User: The target is an SCP2 domain-containing protein from Actinomycetota.

Target sequence: MRPAEQIDHDPRETPHMVKWLTQEWLDEFKRLAQSQPERPGASARMQYVVTGGPDGEVRYYWDLENGKLLDTRLGDLPDSEVVLTQSYEDALKIQKGDLDPNAAFMQGRVKVTGNMAKLMSLLPITNSPEYKQLQTEVLAITEF

Starting minibinder: GAEEEVQRLLRKLVVLLSELLETGDPWSPESERLERERYEVMREIRRIERENGLNGQAEALEEAAKLIERVREAKAQ

All structures and outcomes here come from prediction rather than experiment.

The first step is Gln57Glu, in the binder's third helix, where the glutamine only grazes target Met116. Is predicted binding better or worse?

Advisor: Neither; it looks about equal. Glu57 makes no consistent contact with the target, so there is probably little to gain or lose at this peripheral spot. The starting design remains the current lead.

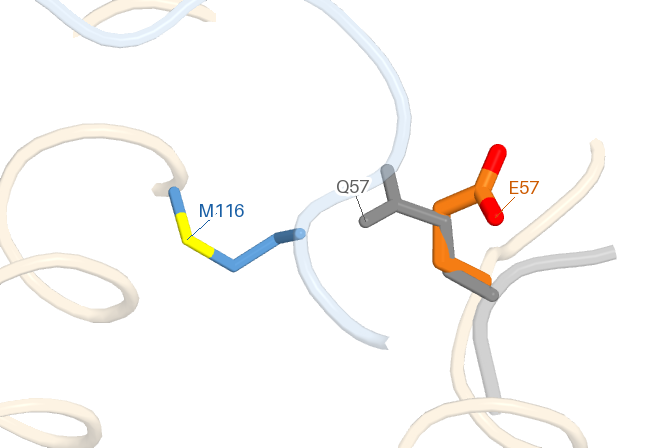
Gln57Glu is shown near target Met116, with the old side chain in gray, the new one in orange and target residues in blue. Throughout, dashed lines are the polar contacts of just the one model drawn; the description keeps to bonds found in a majority of the models.

User: Next is Ser18Arg + Leu21Asn, in the first helix. Ser18 hydrogen-bonds to target Asn102 and Asn127, and Leu21 rests on target Leu123, Pro124 and Asn127. Is the variant predicted to bind more or less avidly?

Advisor: Far less avidly, and it cannot be placed reliably on the target. Arginine may be too long for the serine's niche, while asparagine gives up a hydrophobic contact. Either could be responsible, and neither is kept.

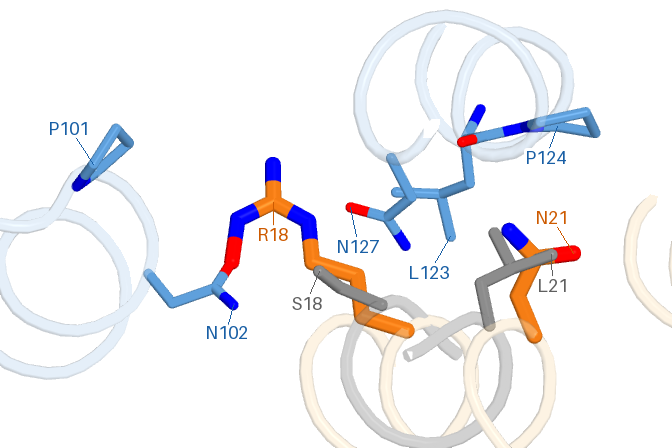
Ser18Arg + Leu21Asn is shown with target Pro101, Asn102, Leu123, Pro124 and Asn127.

User: In the first helix Leu13 lies against target Met120, and in the third Ala60 just brushes target Ala117. Is a gain, a loss or no change expected from Leu13Ile + Ala60Ile?

Advisor: A large predicted loss. Ile13 still meets Met120 and Ile60 packs against Ala117, but binder Glu22 loses its salt bridge to target Lys132, and binder Leu67 leaves target Gly41. The branched side chains may shift how the helices sit, though the contacts don't single out either one.

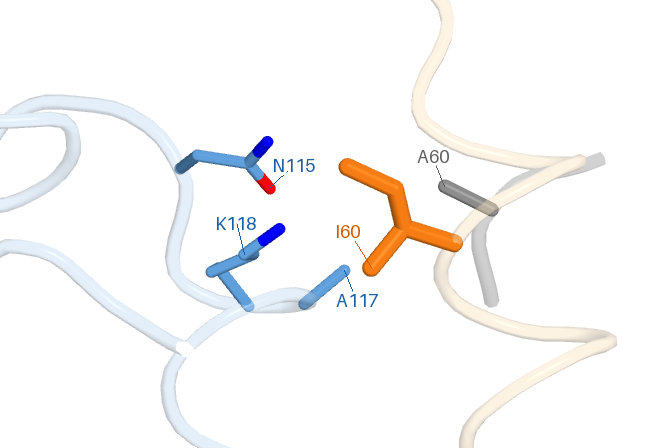
Ala60Ile is shown with target Asn115, Ala117 and Lys118.

User: Leu67, in the third helix, sits against target Gly41, Ser121 and Pro124. Does Leu67Ser lose predicted affinity?

Advisor: Yes, affinity is expected to drop. Ser67 only skims target Pro40 and Pro124. Serine is probably too small and polar to cover this patch between a target loop and helix, so leucine stays.

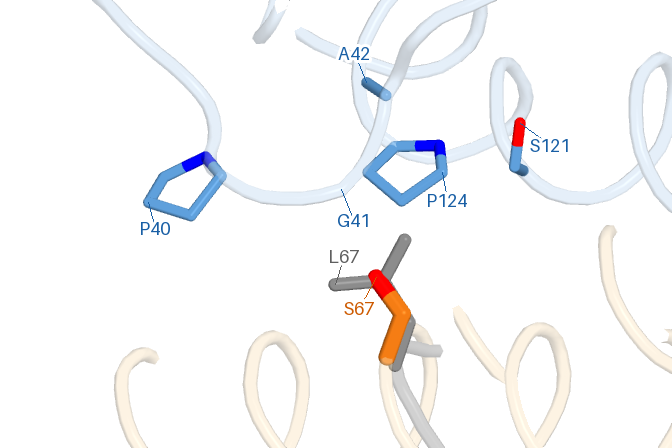
Leu67Ser is shown with target Pro40, Gly41, Ala42, Ser121 and Pro124.

User: Lys12, in the first helix, makes glancing contact with target Met106. Should Lys12Met be considered a gain-of-binding variant in the predictions?

Advisor: No, its predicted effect is neutral. Met12 does settle against Met106, but other contacts are both gained and lost, and extra hydrophobic contact at this edge seems to add little. The current lead is unchanged.

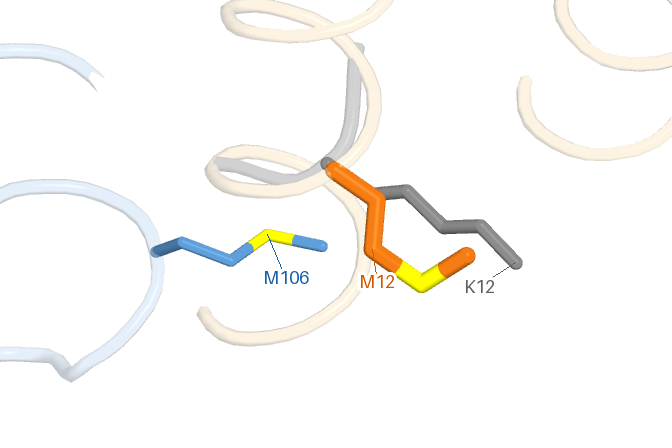
Lys12Met is shown beside target Met106.

User: Leu10 in the first helix contacts target Met116, and Leu61 in the third contacts target Ala117 and Met120. Does Leu10Thr + Leu61Ile leave modelled binding better or worse?

Advisor: Neither; the prediction is much the same, and the pair is not carried forward. Thr10 and Ile61 keep the same partners. Isoleucine preserves the hydrophobic character at 61, and position 10 apparently can do without a large side chain.

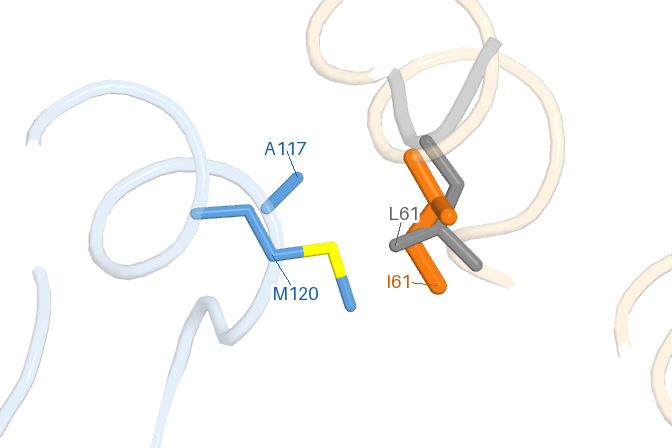
Leu61Ile is shown with target Ala117 and Met120.

User: Now take Lys12Arg + Leu67Phe. Lys12 grazes target Met106, while Leu67 covers target Gly41, Ser121 and Pro124. Is this variant expected to bind more or less avidly?

Advisor: More avidly, by prediction, and it becomes the current lead. Arg12 lies against Met106, and Phe67 retains the leucine's partners while reaching target Pro40. Aromatic rings pack well against proline and glycine, which makes Phe67 a plausible contributor, but the substitutions come together and neither can take the credit.

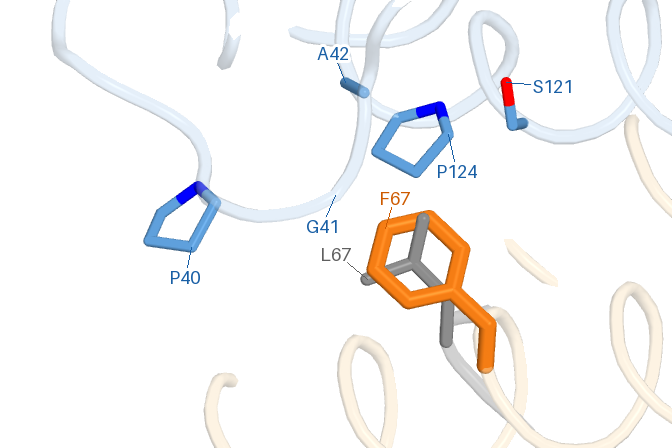
Leu67Phe is shown with target Pro40, Gly41, Ala42, Ser121 and Pro124.

User: In the first helix, Val14 nestles against target Phe105, Met120 and Leu123, and Ser18 hydrogen-bonds to target Asn102 and Asn127. Predicted gain, loss or no change from Val14Gly + Ser18Gly?

Advisor: A large loss is predicted, so the pair is dropped. Gly14 hardly reaches the hydrophobic residues, and Gly18 keeps only the backbone hydrogen bond to Asn127. Removing these side chains likely leaves a cavity and unpaired polar groups, and glycine also tends to destabilize helices.

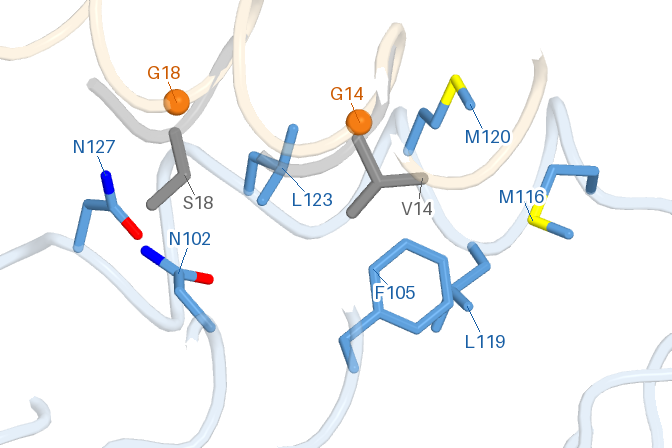
Val14Gly + Ser18Gly is shown with target Asn102, Phe105, Met116, Leu119, Met120, Leu123 and Asn127.

User: Arg11 in the first helix leans on target Phe105, and Val71 in the third on target Pro124. Does Arg11Trp + Val71Ile lose affinity in the predictions?

Advisor: Yes, predicted affinity falls sharply. Trp11 spreads over target Phe105, Gly108, Val110 and Val112, and Ile71 still meets Pro124, but binder Val14 comes away from target Phe105 and Leu123. The added bulk of either substitution may prop the central contacts apart.

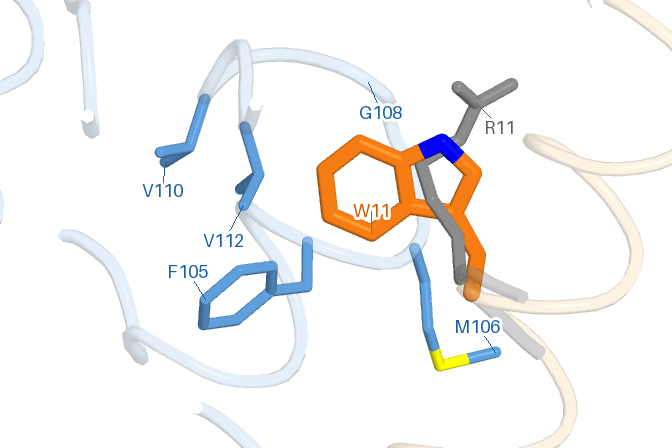
Arg11Trp is shown with target Phe105, Met106, Gly108, Val110 and Val112.

User: Leu10 rests on target Met116, and Ala60 is just within reach of target Ala117. Do the predictions make Leu10Ala + Ala60Glu a gain-of-binding variant?

Advisor: Yes, it is predicted to gain binding, and both substitutions join the current lead. Ala10 still contacts Met116, while Glu60 only skims target Asn115 and Ala117. The contacts don't explain the gain, although it agrees with position 10 having no need for bulk.

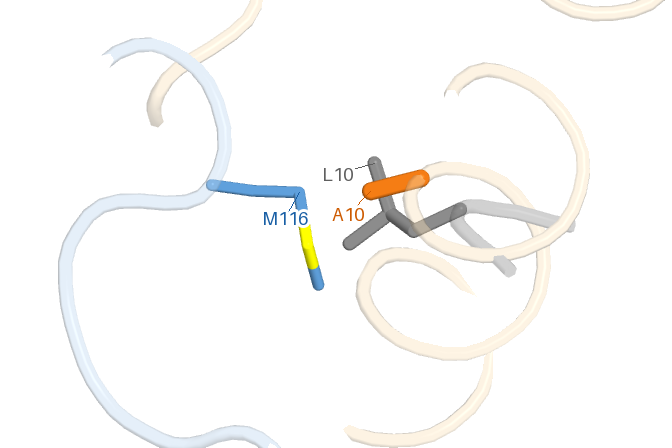
Leu10Ala is shown beside target Met116.

User: Leu13 lies on target Met120, and Leu21 on target Leu123 and Asn127. Does Leu13Lys + Leu21Glu make predicted binding better or worse than the current lead's?

Advisor: Far worse, and no dependable binding arrangement emerges. Both substitutions put charges where leucines met a largely hydrophobic surface. The likely cost is stripping water from those charges without giving them a partner.

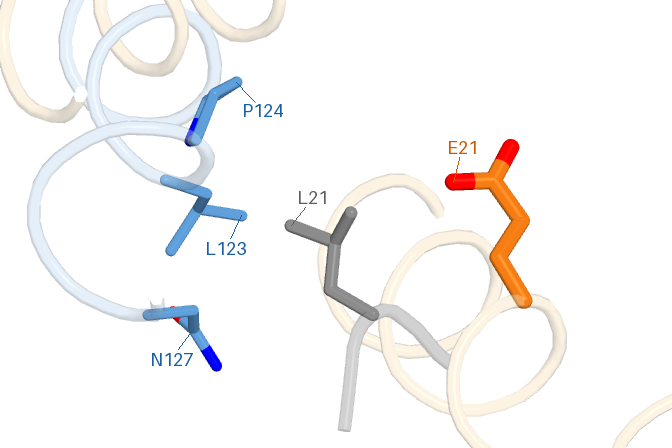
Leu21Glu is shown with target Leu123, Pro124 and Asn127, with the variant overlaid on the earlier design's pose.

User: Consider Leu21Tyr + Glu22Ser in the first helix. Leu21 contacts target Leu123 and Asn127, and Glu22 hydrogen-bonds to that asparagine. Is the variant modelled to bind more or less avidly?

Advisor: Far less avidly in the prediction. Tyr21 meets target Pro124 and Asn127 but misses Leu123, Ser22 merely brushes Asn127, and binder Phe67 loses Pro124. The tyrosine may intrude on the phenylalanine's space, though the missing hydrogen bond could also matter.

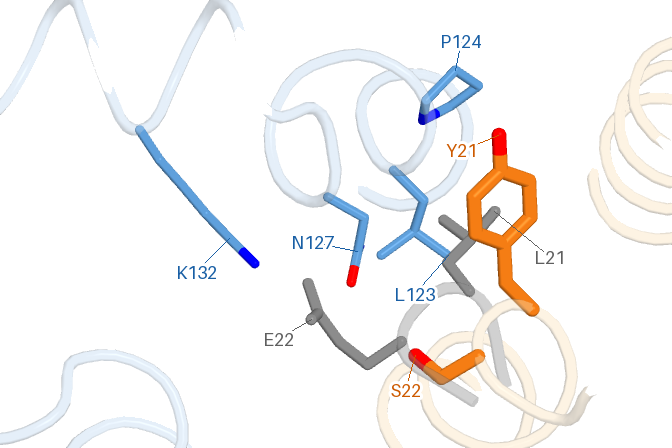
Leu21Tyr + Glu22Ser is shown with target Leu123, Pro124, Asn127 and Lys132.

User: Leu13 and Leu17, a turn apart in the first helix, both press on target Met120. Is a gain, a loss or no change predicted for Leu13Phe + Leu17Phe?

Advisor: A large predicted loss, so the leucines stay. Both rings touch Met120, but binder Ser18 and Glu22 lose hydrogen bonds to target Asn127, and binder Leu21 slips off target Leu123. Together the rings probably take up enough room to displace the rest of the helix.

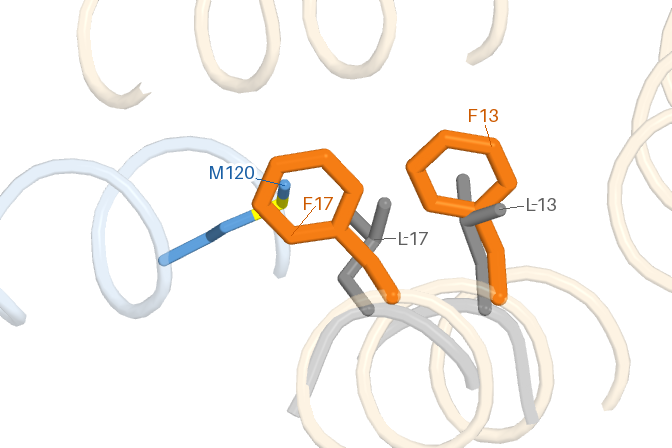
Leu13Phe + Leu17Phe is shown at target Met120, with the old binder overlaid on the new pose.

User: In the current lead, Val14 is surrounded by target Phe105, Met116, Met120 and Leu123. Is Val14His expected to lose affinity?

Advisor: No, it gains predicted affinity and becomes the current lead. His14 keeps Phe105, Met120 and Leu123 and trades Met116 for target Leu119, while binder Phe67 lets go of target Pro40. The flat ring probably fills this pocket more fully than valine, which fits the poor result of the variant with glycine here.

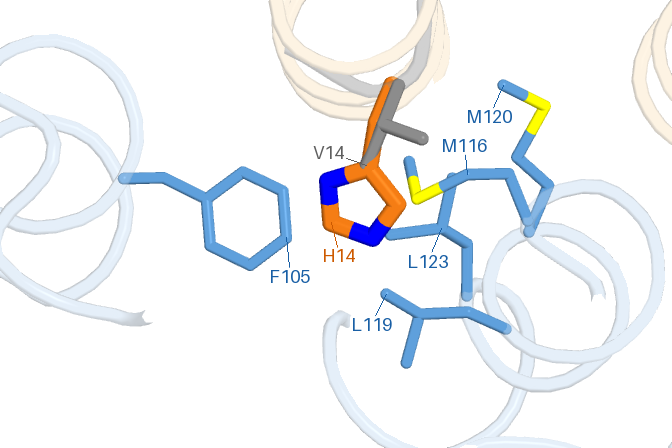
Val14His is shown with target Phe105, Met116, Leu119, Met120 and Leu123.

User: Ile68, in the third helix, sits against target Pro124. Should Ile68Trp count as a predicted gain-of-binding variant?

Advisor: No, it is predicted to lose a great deal of binding. Trp68 keeps Pro124 and hydrogen-bonds to the backbone of target Met120. However, binder His14 leaves target Leu119, binder Leu17 leaves Met120, and binder Ser18 loses its backbone hydrogen bond to target Asn127. The large ring seems to wedge the first helix out of place, so isoleucine stays.

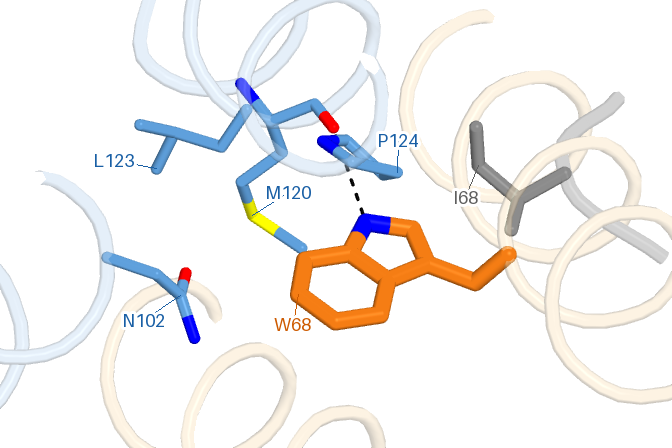
Ile68Trp is shown with target Asn102, Met120, Leu123 and Pro124.

User: Phe67 now covers target Gly41, Ser121 and Pro124. Does Phe67Glu leave predicted binding better or worse?

Advisor: Worse. Glu67 makes only faint contact with target Pro40. Taken with the serine result, this suggests that the patch needs a sizeable nonpolar side chain, and phenylalanine is retained.

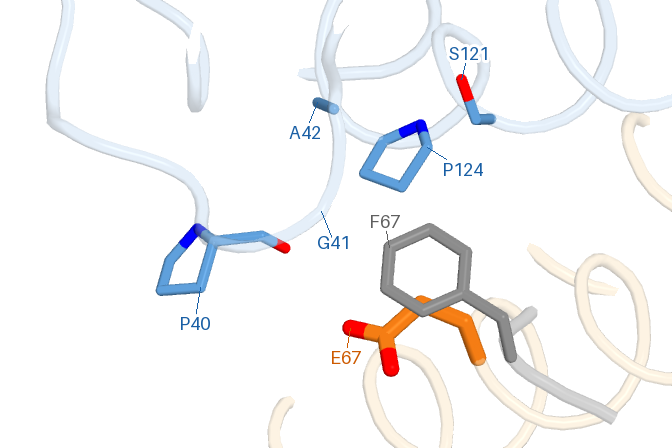
Phe67Glu is shown with target Pro40, Gly41, Ala42, Ser121 and Pro124.

User: Glu22 lies against target Asn127, hydrogen-bonds to it and forms a salt bridge with target Lys132. Is Glu22Ala predicted to bind more or less avidly?

Advisor: About equally avidly, so the current lead stands. Ala22 only grazes Asn127, and both polar interactions are gone. They probably add little because water competes for such groups at an interface's edge. This also points to the tyrosine as the likelier problem in Leu21Tyr + Glu22Ser.

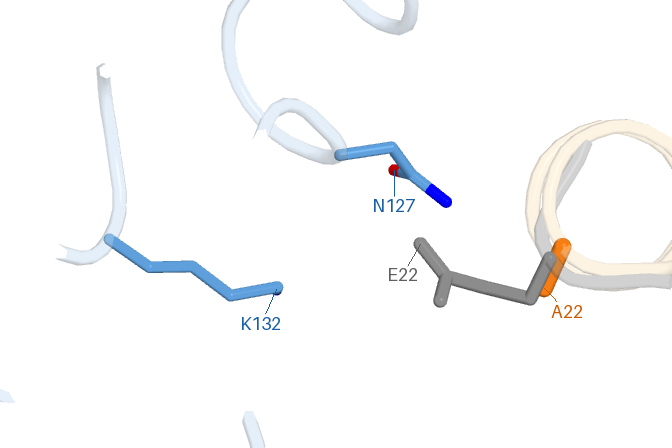
Glu22Ala is shown with target Asn127 and Lys132.

User: In the first helix, Val15 contacts target Asn102 and Met106, and Leu17 contacts target Met120. Predicted gain, loss or no change from Val15Thr + Leu17Lys?

Advisor: A large predicted loss, with no trustworthy placement on the target. Threonine is close to valine in shape, so a lysine charge against Met120 is the likelier cause, though neither substitution is tested alone. Both are dropped.

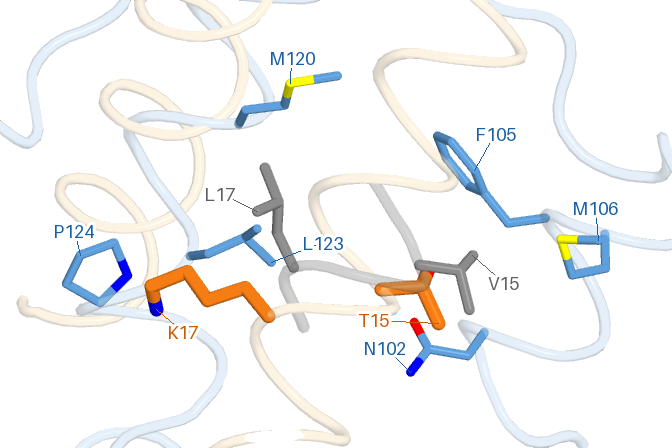
Val15Thr + Leu17Lys is shown with target Asn102, Phe105, Met106, Met120, Leu123 and Pro124, with the variant overlaid on the earlier design's pose.

User: Which design is best overall?

Advisor: The one carrying Leu10Ala + Lys12Arg + Val14His + Ala60Glu + Leu67Phe. It is predicted to bind far better than the starting design, and its interface is modelled with confidence.

Final sequence: GAEEEVQRLARRLHVLLSELLETGDPWSPESERLERERYEVMREIRRIERENGLNGQAEELEEAAKFIERVREAKAQ

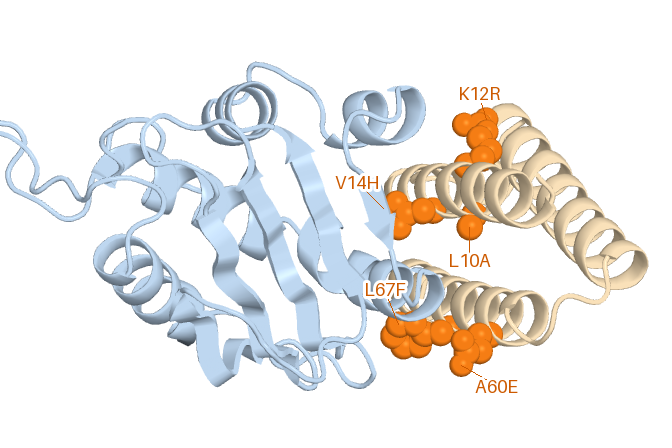
The final complex is shown with the target in pale blue, the binder in pale orange and the side chains that differ from the start as orange spheres.

User: What does this target want from a binder?

Advisor: The predictions favor close, uncrowded packing of the binder's first and third helices on the hydrophobic surface around target Phe105, Met120, Leu123 and Pro124. The clearest evidence is at binder position 14, where histidine improves on valine, and at 67, where phenylalanine or leucine is preferred to serine or glutamate.

The predictions also favor leucines at binder positions 13, 17 and 21, and a small hydrogen-bonding serine at 18 facing target Asn102 and Asn127, although these are only ever changed in paired substitutions. Medium-sized aliphatic side chains at 15, 61, 68 and 71 complete the packing. The edges are more forgiving: binder position 10 can be small, 12 and 57 tolerate the changes tried, and 22 can do without its salt bridge.

What the predictions disfavor is charge or glycine in the hydrophobic center, and bulk that disturbs neighboring contacts, as with tryptophan at 68 and possibly large rings at 11, 13, 17 and 21. A new contact appears worthwhile only if the central packing survives it.